An antibody Fv against a DUF3168 protein

The surface that this antibody covers on its target, a DUF3168 protein from Gemmataceae, has two parts: a loop rich in acidic side chains, and neighbouring strands bearing aromatic, aliphatic and polar ones. All structures and binding effects here are computed from modelled interfaces, and none is measured.

Target sequence: MASIQEELRAALGADPALTTLVGDRIYPGEIPDDEDPTPWLYYAVPESVPFEALDSPTDVRSEVEFHSLADTYATAKAVIDAVLRVVEGYRGDVLRSAFWDGTSEETTEDGYHHVVRMTVWWVKS

Starting heavy and light chains: VH: EVQLQQSGAELVKPGASVKLSCTASGFTITSKHIHWVKQRPEKGLEWIGRINPKNGDTKYDPKFQDKATITADTSSNTAYLQLSSLTSEDTAVYYCAGSHRRILGYWGQGTTLTVSS VL: DIQMTQSPASLSASVGETVTITCRASGNIFPLLAWYQQKQGKSPQLLVYNAYNLADGVPSRFSGSGSGTQYSLKINSLQPEDFGSYYCQHPGLNTRTFGGGTKLEIK

Structure prediction before any mutation:
């Protein structure tokens, strides 16, 4: 059974609009190195949440951030909009549901850094 | 055990050049970027630059662009920092560090360079 | 070019106290901010990366916070081994700018 990180990666990588923008530059876990091209997307699912779902082996709630970095506002926004559409609509064996919690848009030294925050419910194996 | 072992202290005259070394053990340097950091007495840390030993790509802080040259020799598992046209301002401890995703997780012990007339 | 302004430059504190060190960037660097500790005569060691994440083996009394241009390192219940110098760093795409450092001394 795939991990939550792997299932999210597969769902995101299956979307044509998103992959047109970022190609295969979807990084579960950590920000890519300084030579990796933009635009890219990264996300992390916290492994040690102090509050775990009720000692149940079935459902876990996590707060996940999806980060895009791009050279233009339009591209950064398009990446994050695609992430929200894909993840919010996705149902699978591990990821059960996801809810939008907010978006932030920042201009940084490295480019346009947009974040979508989601509450995800998933099955811990 | 992962280690970065740096060359010994150097005492050199102004105007000369020096080449400092940083040898990895416990890992192959092509698996990391190797950075160089300067620390003068009573001063903070200054990032000089880094190399990707896999392909030889380098980046430098603009202040060091004409002062420093970073190279790597993958066959000896060693990175180098060459400093040219030395002045008293180059007197410092020089650290090499290995990065994981831009973060300097492994540091060498430092090499003291003294530039004295 | 991003400049990092770290404060205070020096700080005296007693064991058991809580201290906060701040770092301000000249532009938005979110979330690319790391904290390093350097004990007297030793090489720097990573404490915090990506503004909030503790490096392996770092005690939970350390915590990082901040966003945008302003970041903090907090040390709860200061221990004798915590004295030394602390540096923030922005590991940006083009430059890796360090703050000026904070020397933490025992009172």
């Amino acid at each position: 059974m795939a991990s939550i990180q792997e299932e999210l990666r597969a769902a995101l990588g299956a979307d044509p609009a998103l992959t047109t923008l970022v190609g295969d530059r979807i990084y579960p876990g950590e920000i890519p190195d300084d030579e990796d091209p933009t635009p890219w997307l990264y996300y992390a699912v916290p492994e040690s949440v102090p509050f775990e779902a009720l000692d149940s082996p079935t459902d876990v709630r996590s707060e996940v951030e999806f980060h895009s970095l791009a050279d233009t506002y339009a591209t950064a926004k398009a990446v994050i909009d695609a992430v929200l559409r894909v993840v919010e609509g996705y149902r699978g064996d591990v990821l059960r549901s996801a809810f939008w919690d907010g978006t932030s848009e920042e201009t940084t030294e490295d480019g346009y850094h947009h974040v979508v925050r989601m509450t995800v419910w998933w099955v811990k194996s | 055990e992962v280690q970065l072992q740096q060359s010994g202290a150097e005492l050199v005259k102004p105007g000369a050049s020096v080449k400092l070394s940083c040898t990895a053990s416990g890992f192959t340097i092509t698996s990391k970027h190797i950075h160089w950091v300067k620390q003068r007495p009573e001063k903070g840390l200054e990032w000089i630059g880094r190399i990707n030993p896999k392909n030889g790509d380098t980046k430098y802080d603009p202040k060091f662009q004409d002062k420093a040259t970073i190279t790597a020799d993958t066959s000896s598992n060693t990175a180098y920092l060459q400093l040219s046209s030395l002045t008293s301002e180059d007197t410092a401890v020089y650290y090499c560090a290995g990065s994981h995703r831009r973060i300097l997780g492994y540091w060498g012990q430092g090499t003291t360079l003294t530039v004295s007339s | 070019d991003i400049q990092m302004t770290q404060s205070p430059a020096s700080l005296s504190a007693s064991v058991g106290e809580t201290v906060t060190i701040t770092c301000r960037a000249s532009g938005n660097i979110f979330p690319l901010l790391a904290w390093y500790q350097q004990k007297q005569g030793k090489s720097p060691q990573l404490l915090v990366y990506n503004a909030y994440n503790l490096a392996d083996g770092v005690p939970s009394r350390f915590s990082g916070s901040g966003s945008g241009t302003q970041y903090s390192l907090k040390i709860n219940s200061l221990q004798p081994e915590d004295f030394g110098s602390y540096y923030c760093q922005h590991p940006g795409l083009n430059t890796r700018t360090f703050g000026g450092g904070t020397k933490l001394e025992i009172k």

Numbering is sequential along each chain. Antibody residues are marked heavy or light, and the rest belong to the target. At the start, the heavy loops face the acidic stretch from Glu30 to Glu35, while the light chain reaches Ile31, Asp34, His67 and Asp110. This design is the first running best.

Trial 1. What heavy R50P with light F30I does to predicted binding is leave it about as it is. Heavy position 50 gives up its salt bridges to Asp34 and Glu35. The pose shifts: light position 30 moves from His67 to Trp40, Leu69 and His113, light Pro31 takes over His67, and light Asn28 meets Glu106. New packing may offset the lost charge pairing. Neither change is kept.

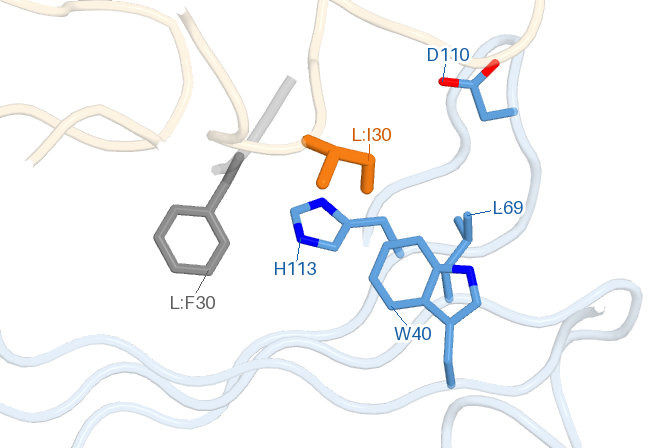
Light F30I near Trp40, Leu69 and His113, with the old binder laid onto the new pose; old side chains are gray, new ones orange and target residues blue. These views use one predicted model apiece and draw its polar contacts as dashes; the text counts only contacts that most of the models share.

Trial 2. Versus the running best, heavy G105L with light L93M is predicted to bind far better. Heavy position 105 makes no lasting target contact as either residue. Light Met93 lies against Asp34 and Asp110 as leucine did, without the backbone hydrogen bond to Asp110, and light Phe30 gains Thr108, His113 and Val115. Flexible methionine may let the light chain settle onto the strands, though an indirect effect of heavy Leu105 is also possible. Both changes are carried forward.

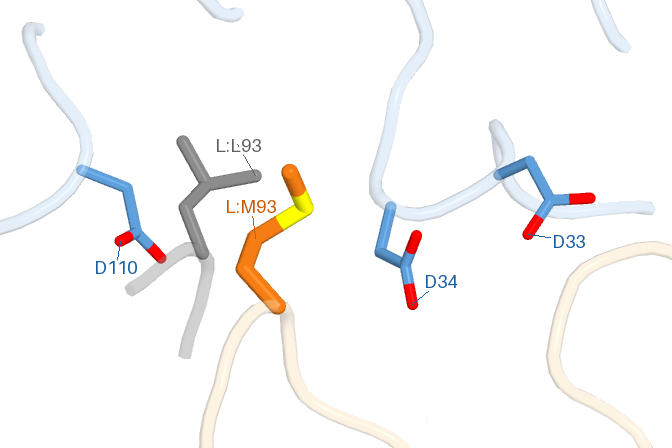
Light L93M beside Asp33, Asp34 and Asp110.

Trial 3. According to the prediction, light L32F with light M93L makes the binder far worse at holding the target. In the running best, light Leu32 rests on Ile31 and Tyr42, and light Met93 on Asp34 and Asp110. The variant has no reliable pose, so its contacts cannot explain the loss. It is set aside.

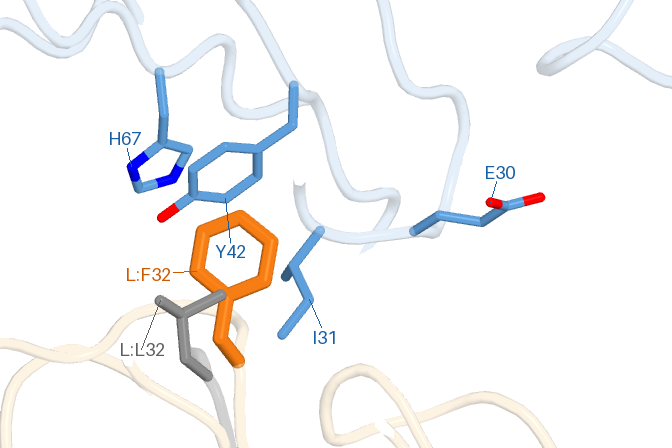
Light L32F overlaid on the earlier pose, near Glu30, Ile31, Tyr42 and His67.

Trial 4. For heavy I103L with light N28S, the computed verdict is much weaker binding. Heavy Ile103 has no stable contact with the target and light Asn28 only grazes Glu106, yet the variant cannot be placed with confidence. The old contacts offer no explanation, and the pair is dropped.

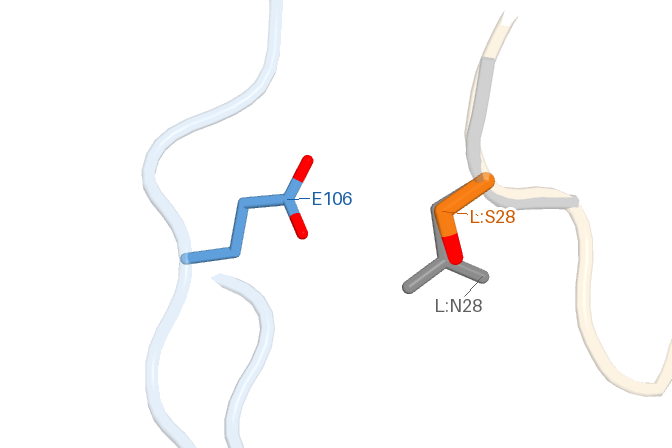
Light N28S overlaid on the earlier pose, near Glu106.

Trial 5. What heavy N55F with light N28R does to modelled binding is weaken it greatly. The original asparagines only brush Glu35 and Glu106, respectively. Both replacements are much larger, and although arginine could in principle pair with Glu106, no dependable pose emerges to show it. The running best stands.

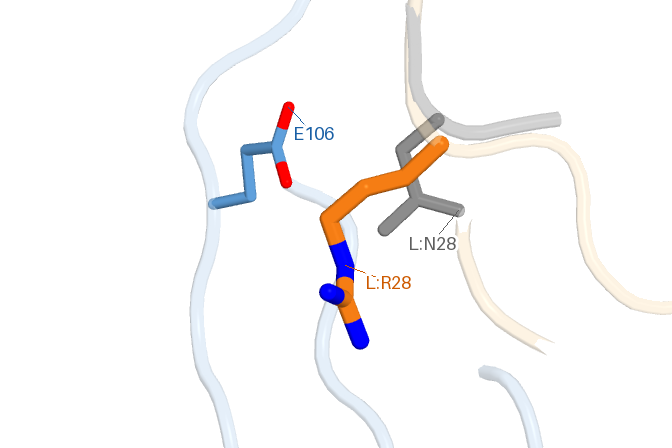
Light N28R overlaid on the earlier pose, near Glu106.

Trial 6. Versus the running best, heavy R101H with light N50R is expected to bind far worse. Heavy Arg101 forms salt bridges with Glu30 and Asp36 and lies against Tyr27 and Ile31, while light Asn50 hydrogen-bonds to the Gly29 backbone. Histidine, shorter and mostly neutral, is probably a poor substitute among these acids, but the variant's placement is uncertain and either change could be responsible. Neither is kept.

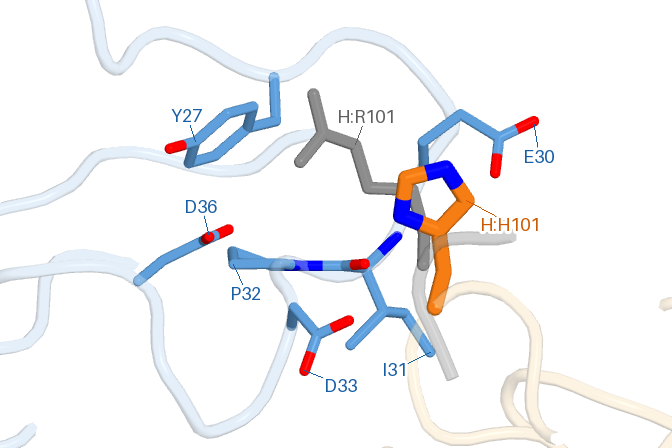
Heavy R101H among Tyr27, Glu30, Ile31, Asp33 and Asp36.

Trial 7. According to the prediction, light F30L with light R96K makes the binder worse at holding the target. Light Lys96 preserves the salt bridge to Asp34. Light Leu30, however, loses the ring's packing on His67, Glu106, Thr108, His113 and Val115, and its backbone hydrogen bond moves from Tyr42 to His67. Light Leu32, Asn50 and Tyr52 also lose contacts. Reduced coverage of the strands is a plausible cause, although isoleucine found other packing in trial 1. The pair is discarded.

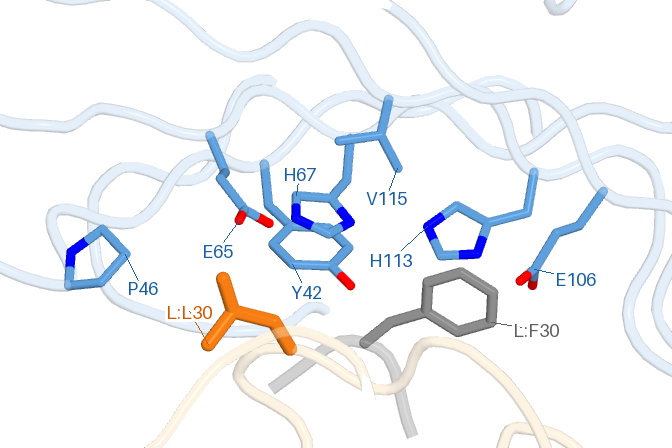
Light F30L near Tyr42, His67, Glu106, His113 and Val115.

Trial 8. With heavy N55S, light N28S and light M93L, predicted binding falls far below the running best. The asparagines had only marginal contacts, with Glu35 and Glu106, whereas light Met93 lay against Asp34 and Asp110. No trustworthy pose remains. M93L is shared with trial 3, which raises suspicion without isolating it. None of these changes is adopted here.

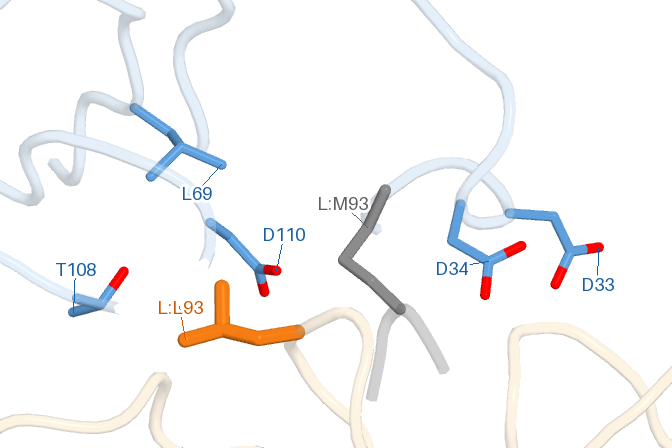
Light M93L near Asp33, Asp34, Leu69, Thr108 and Asp110.

Trial 9. What heavy H33S with light M93L does to predicted binding is weaken it. Heavy His33 hydrogen-bonds to Asp33 and Glu35, while the shorter serine hardly reaches the loop. Light Leu93 keeps Asp110 but loses Asp34. Heavy Arg101 gains a salt bridge to Asp33, but heavy Arg50 loses its bridge to Glu35 and heavy Lys59 its bond to the Asp34 backbone. The hold on the acidic loop appears looser, and the running best is unchanged.

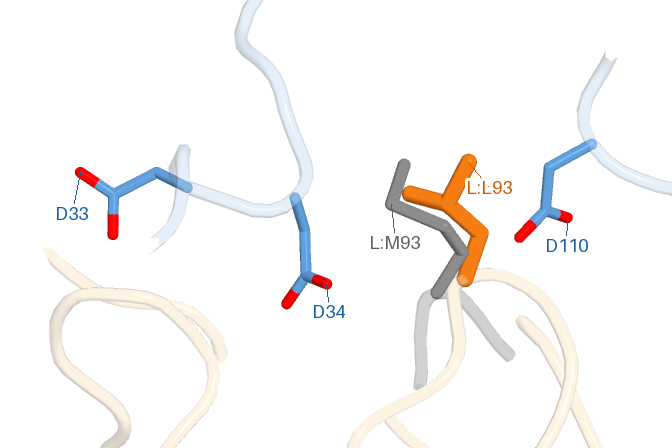
Light M93L beside Asp33, Asp34 and Asp110.

Trial 10. Versus the running best, the combination of heavy H33K, light M93K and light R96H is predicted to bind worse. Heavy Lys33 forms salt bridges with Asp33, Asp34 and Glu35. Against that, light His96 abandons the bridge to Asp34, light Lys93 loses Asp110, and light Phe30 loses its backbone bond to Tyr42. New charge pairs in one place seem not to repay the losses elsewhere, and the set is dropped.

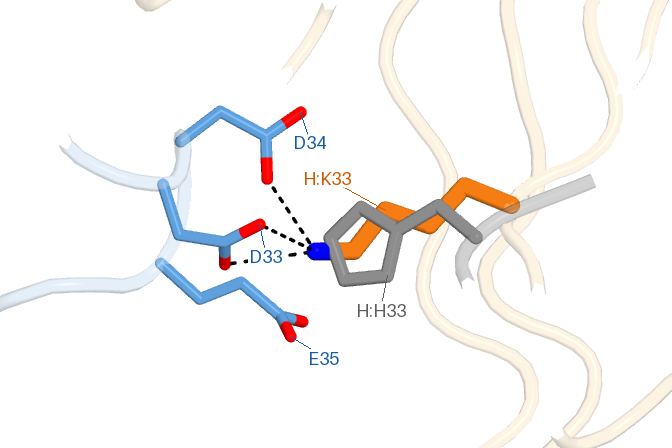
Heavy H33K facing Asp33, Asp34 and Glu35.

Trial 11. According to the prediction, heavy N52Y with light L32F makes the binder far worse at holding the target. Heavy Asn52 hydrogen-bonds to Glu35, and light Leu32 rests on Ile31 and Tyr42. Tyrosine may be too bulky to reproduce the asparagine's bond, but the variant yields no credible pose in which to check either ring. It is not kept.

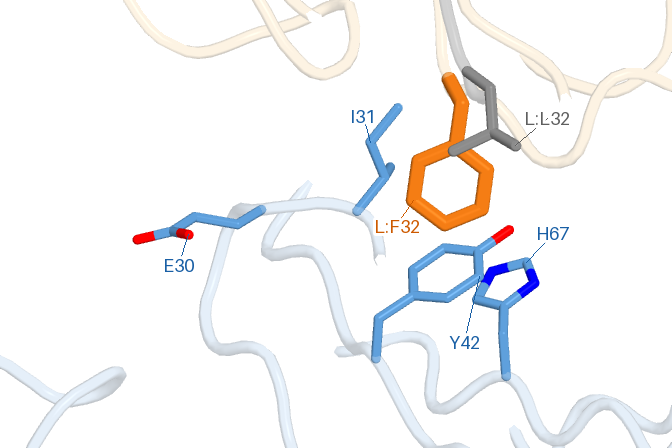
Light L32F overlaid on the earlier pose, near Glu30, Ile31, Tyr42 and His67.

Trial 12. For heavy R102P with light L32K, the computed result is a large loss of binding. Heavy Arg102 lies along Ile31, Asp33 and Asp34 and hydrogen-bonds to the Pro32 backbone. Proline cannot donate such a bond, and lysine brings charge to a position that packed on Ile31 and Tyr42. Either could be costly, though the pose is too uncertain to tell. Both are discarded.

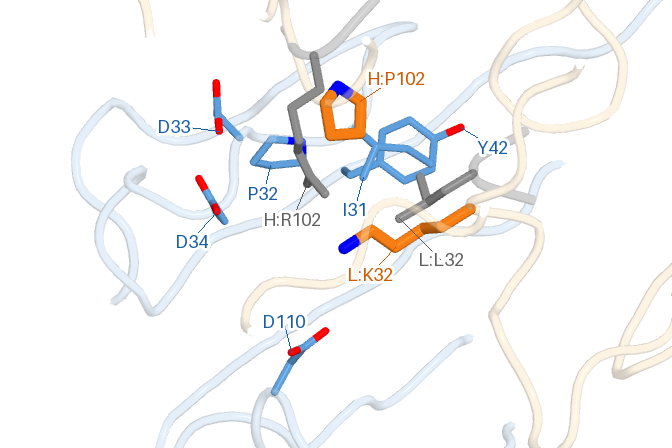
Heavy R102P and light L32K near Ile31, Pro32, Asp33, Asp34 and Tyr42.

Trial 13. What heavy N55S, light N28S and light L32F together do to predicted binding is strengthen it. The pose shifts, and light Phe32 adds Glu30, Tyr43 and Ala44 to the leucine's contacts with Ile31 and Tyr42. Light Ser28 trades a glancing touch on Glu106 for a hydrogen bond to Ser104 and packing on Val115, while heavy Ser55 makes no consistent contact. Each change has appeared in a losing variant, so their value seems to depend on their partners: the ring and the serines may suit the shifted pose together. All are carried forward.

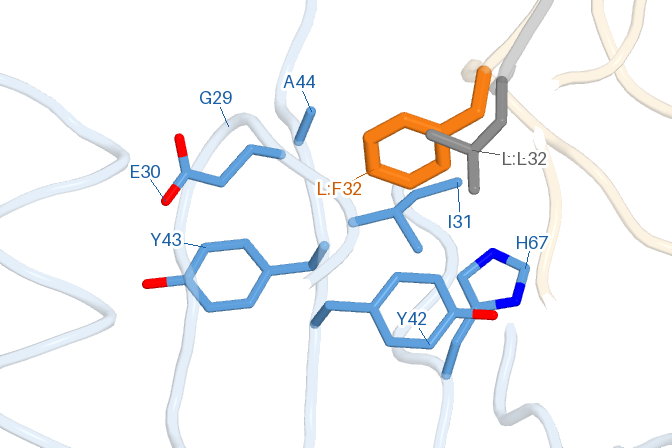
Light L32F near Glu30, Ile31, Tyr42, Tyr43 and Ala44, with the old binder laid onto the new pose.

Trial 14. Versus the running best, heavy D57G with light N94G is predicted to bind better. Heavy Asp57 held a negative charge close to Glu35, and glycine removes it. Light position 94 exchanges packing on Thr108 for a backbone hydrogen bond to Asp110, and light Met93 gains His113, although heavy Arg102 loses a salt bridge to Asp34. Relieved repulsion and a more pliable backbone may both contribute. Both changes are kept.

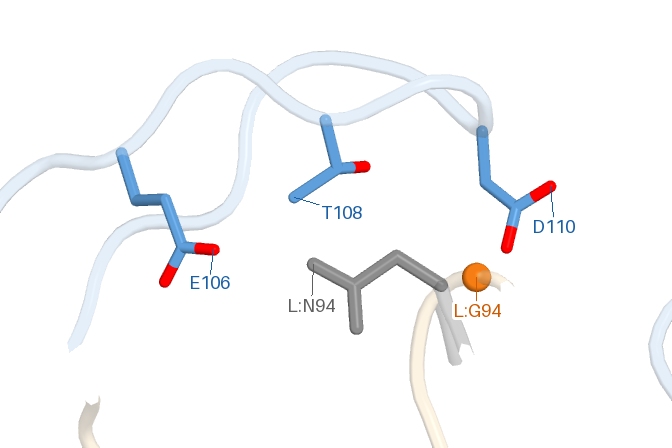
Light N94G near Glu106, Thr108 and Asp110.

The best design overall is that of trial 14, predicted to bind far better than the start and with a confidently modelled interface. It carries heavy N55S, D57G and G105L, and light N28S, L32F, L93M and N94G.

Final chains: VH: EVQLQQSGAELVKPGASVKLSCTASGFTITSKHIHWVKQRPEKGLEWIGRINPKSGGTKYDPKFQDKATITADTSSNTAYLQLSSLTSEDTAVYYCAGSHRRILLYWGQGTTLTVSS VL: DIQMTQSPASLSASVGETVTITCRASGSIFPFLAWYQQKQGKSPQLLVYNAYNLADGVPSRFSGSGSGTQYSLKINSLQPEDFGSYYCQHPGMGTRTFGGGTKLEIK

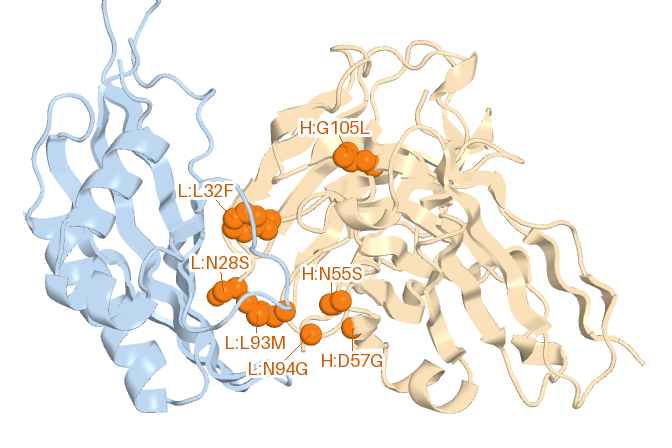
The final complex, with the target pale blue, the binder pale orange and the side chains that differ from the start as orange spheres.

Along the acidic loop, the predictions favor positive charges and hydrogen-bond donors. Heavy Arg101 pairs with Glu30 and Asp36, and heavy Arg50 and light Arg96 with Asp34, although heavy Arg50 was lost without net cost in one shifted pose. Heavy Arg102 and light Asn50 bond to the loop's backbone, heavy His33 rests on Asp33, and heavy Asn52 and Ser55 bond to Glu35. Nearby, Asp110 takes heavy Lys59 and the backbone of light Gly94.

On the strands, the predictions favor broad hydrophobic side chains with a small polar neighbour. Light Phe30 finishes on Pro46 and Glu65, light Phe32 spans Ile31 and Tyr42 to Ala44, and light Met93 reaches Trp40, Tyr42, Leu69, Thr108 and His113. Light Ser28 bonds to Ser104.

The modelled results argue against an acid beside Glu35, large rings at heavy 52 and 55, replacing the arginines at heavy 101 and 102, and leucine or lysine at light 93. Every trial combined changes, so these preferences are inferences, and a change that fares badly with one partner may still do well with another.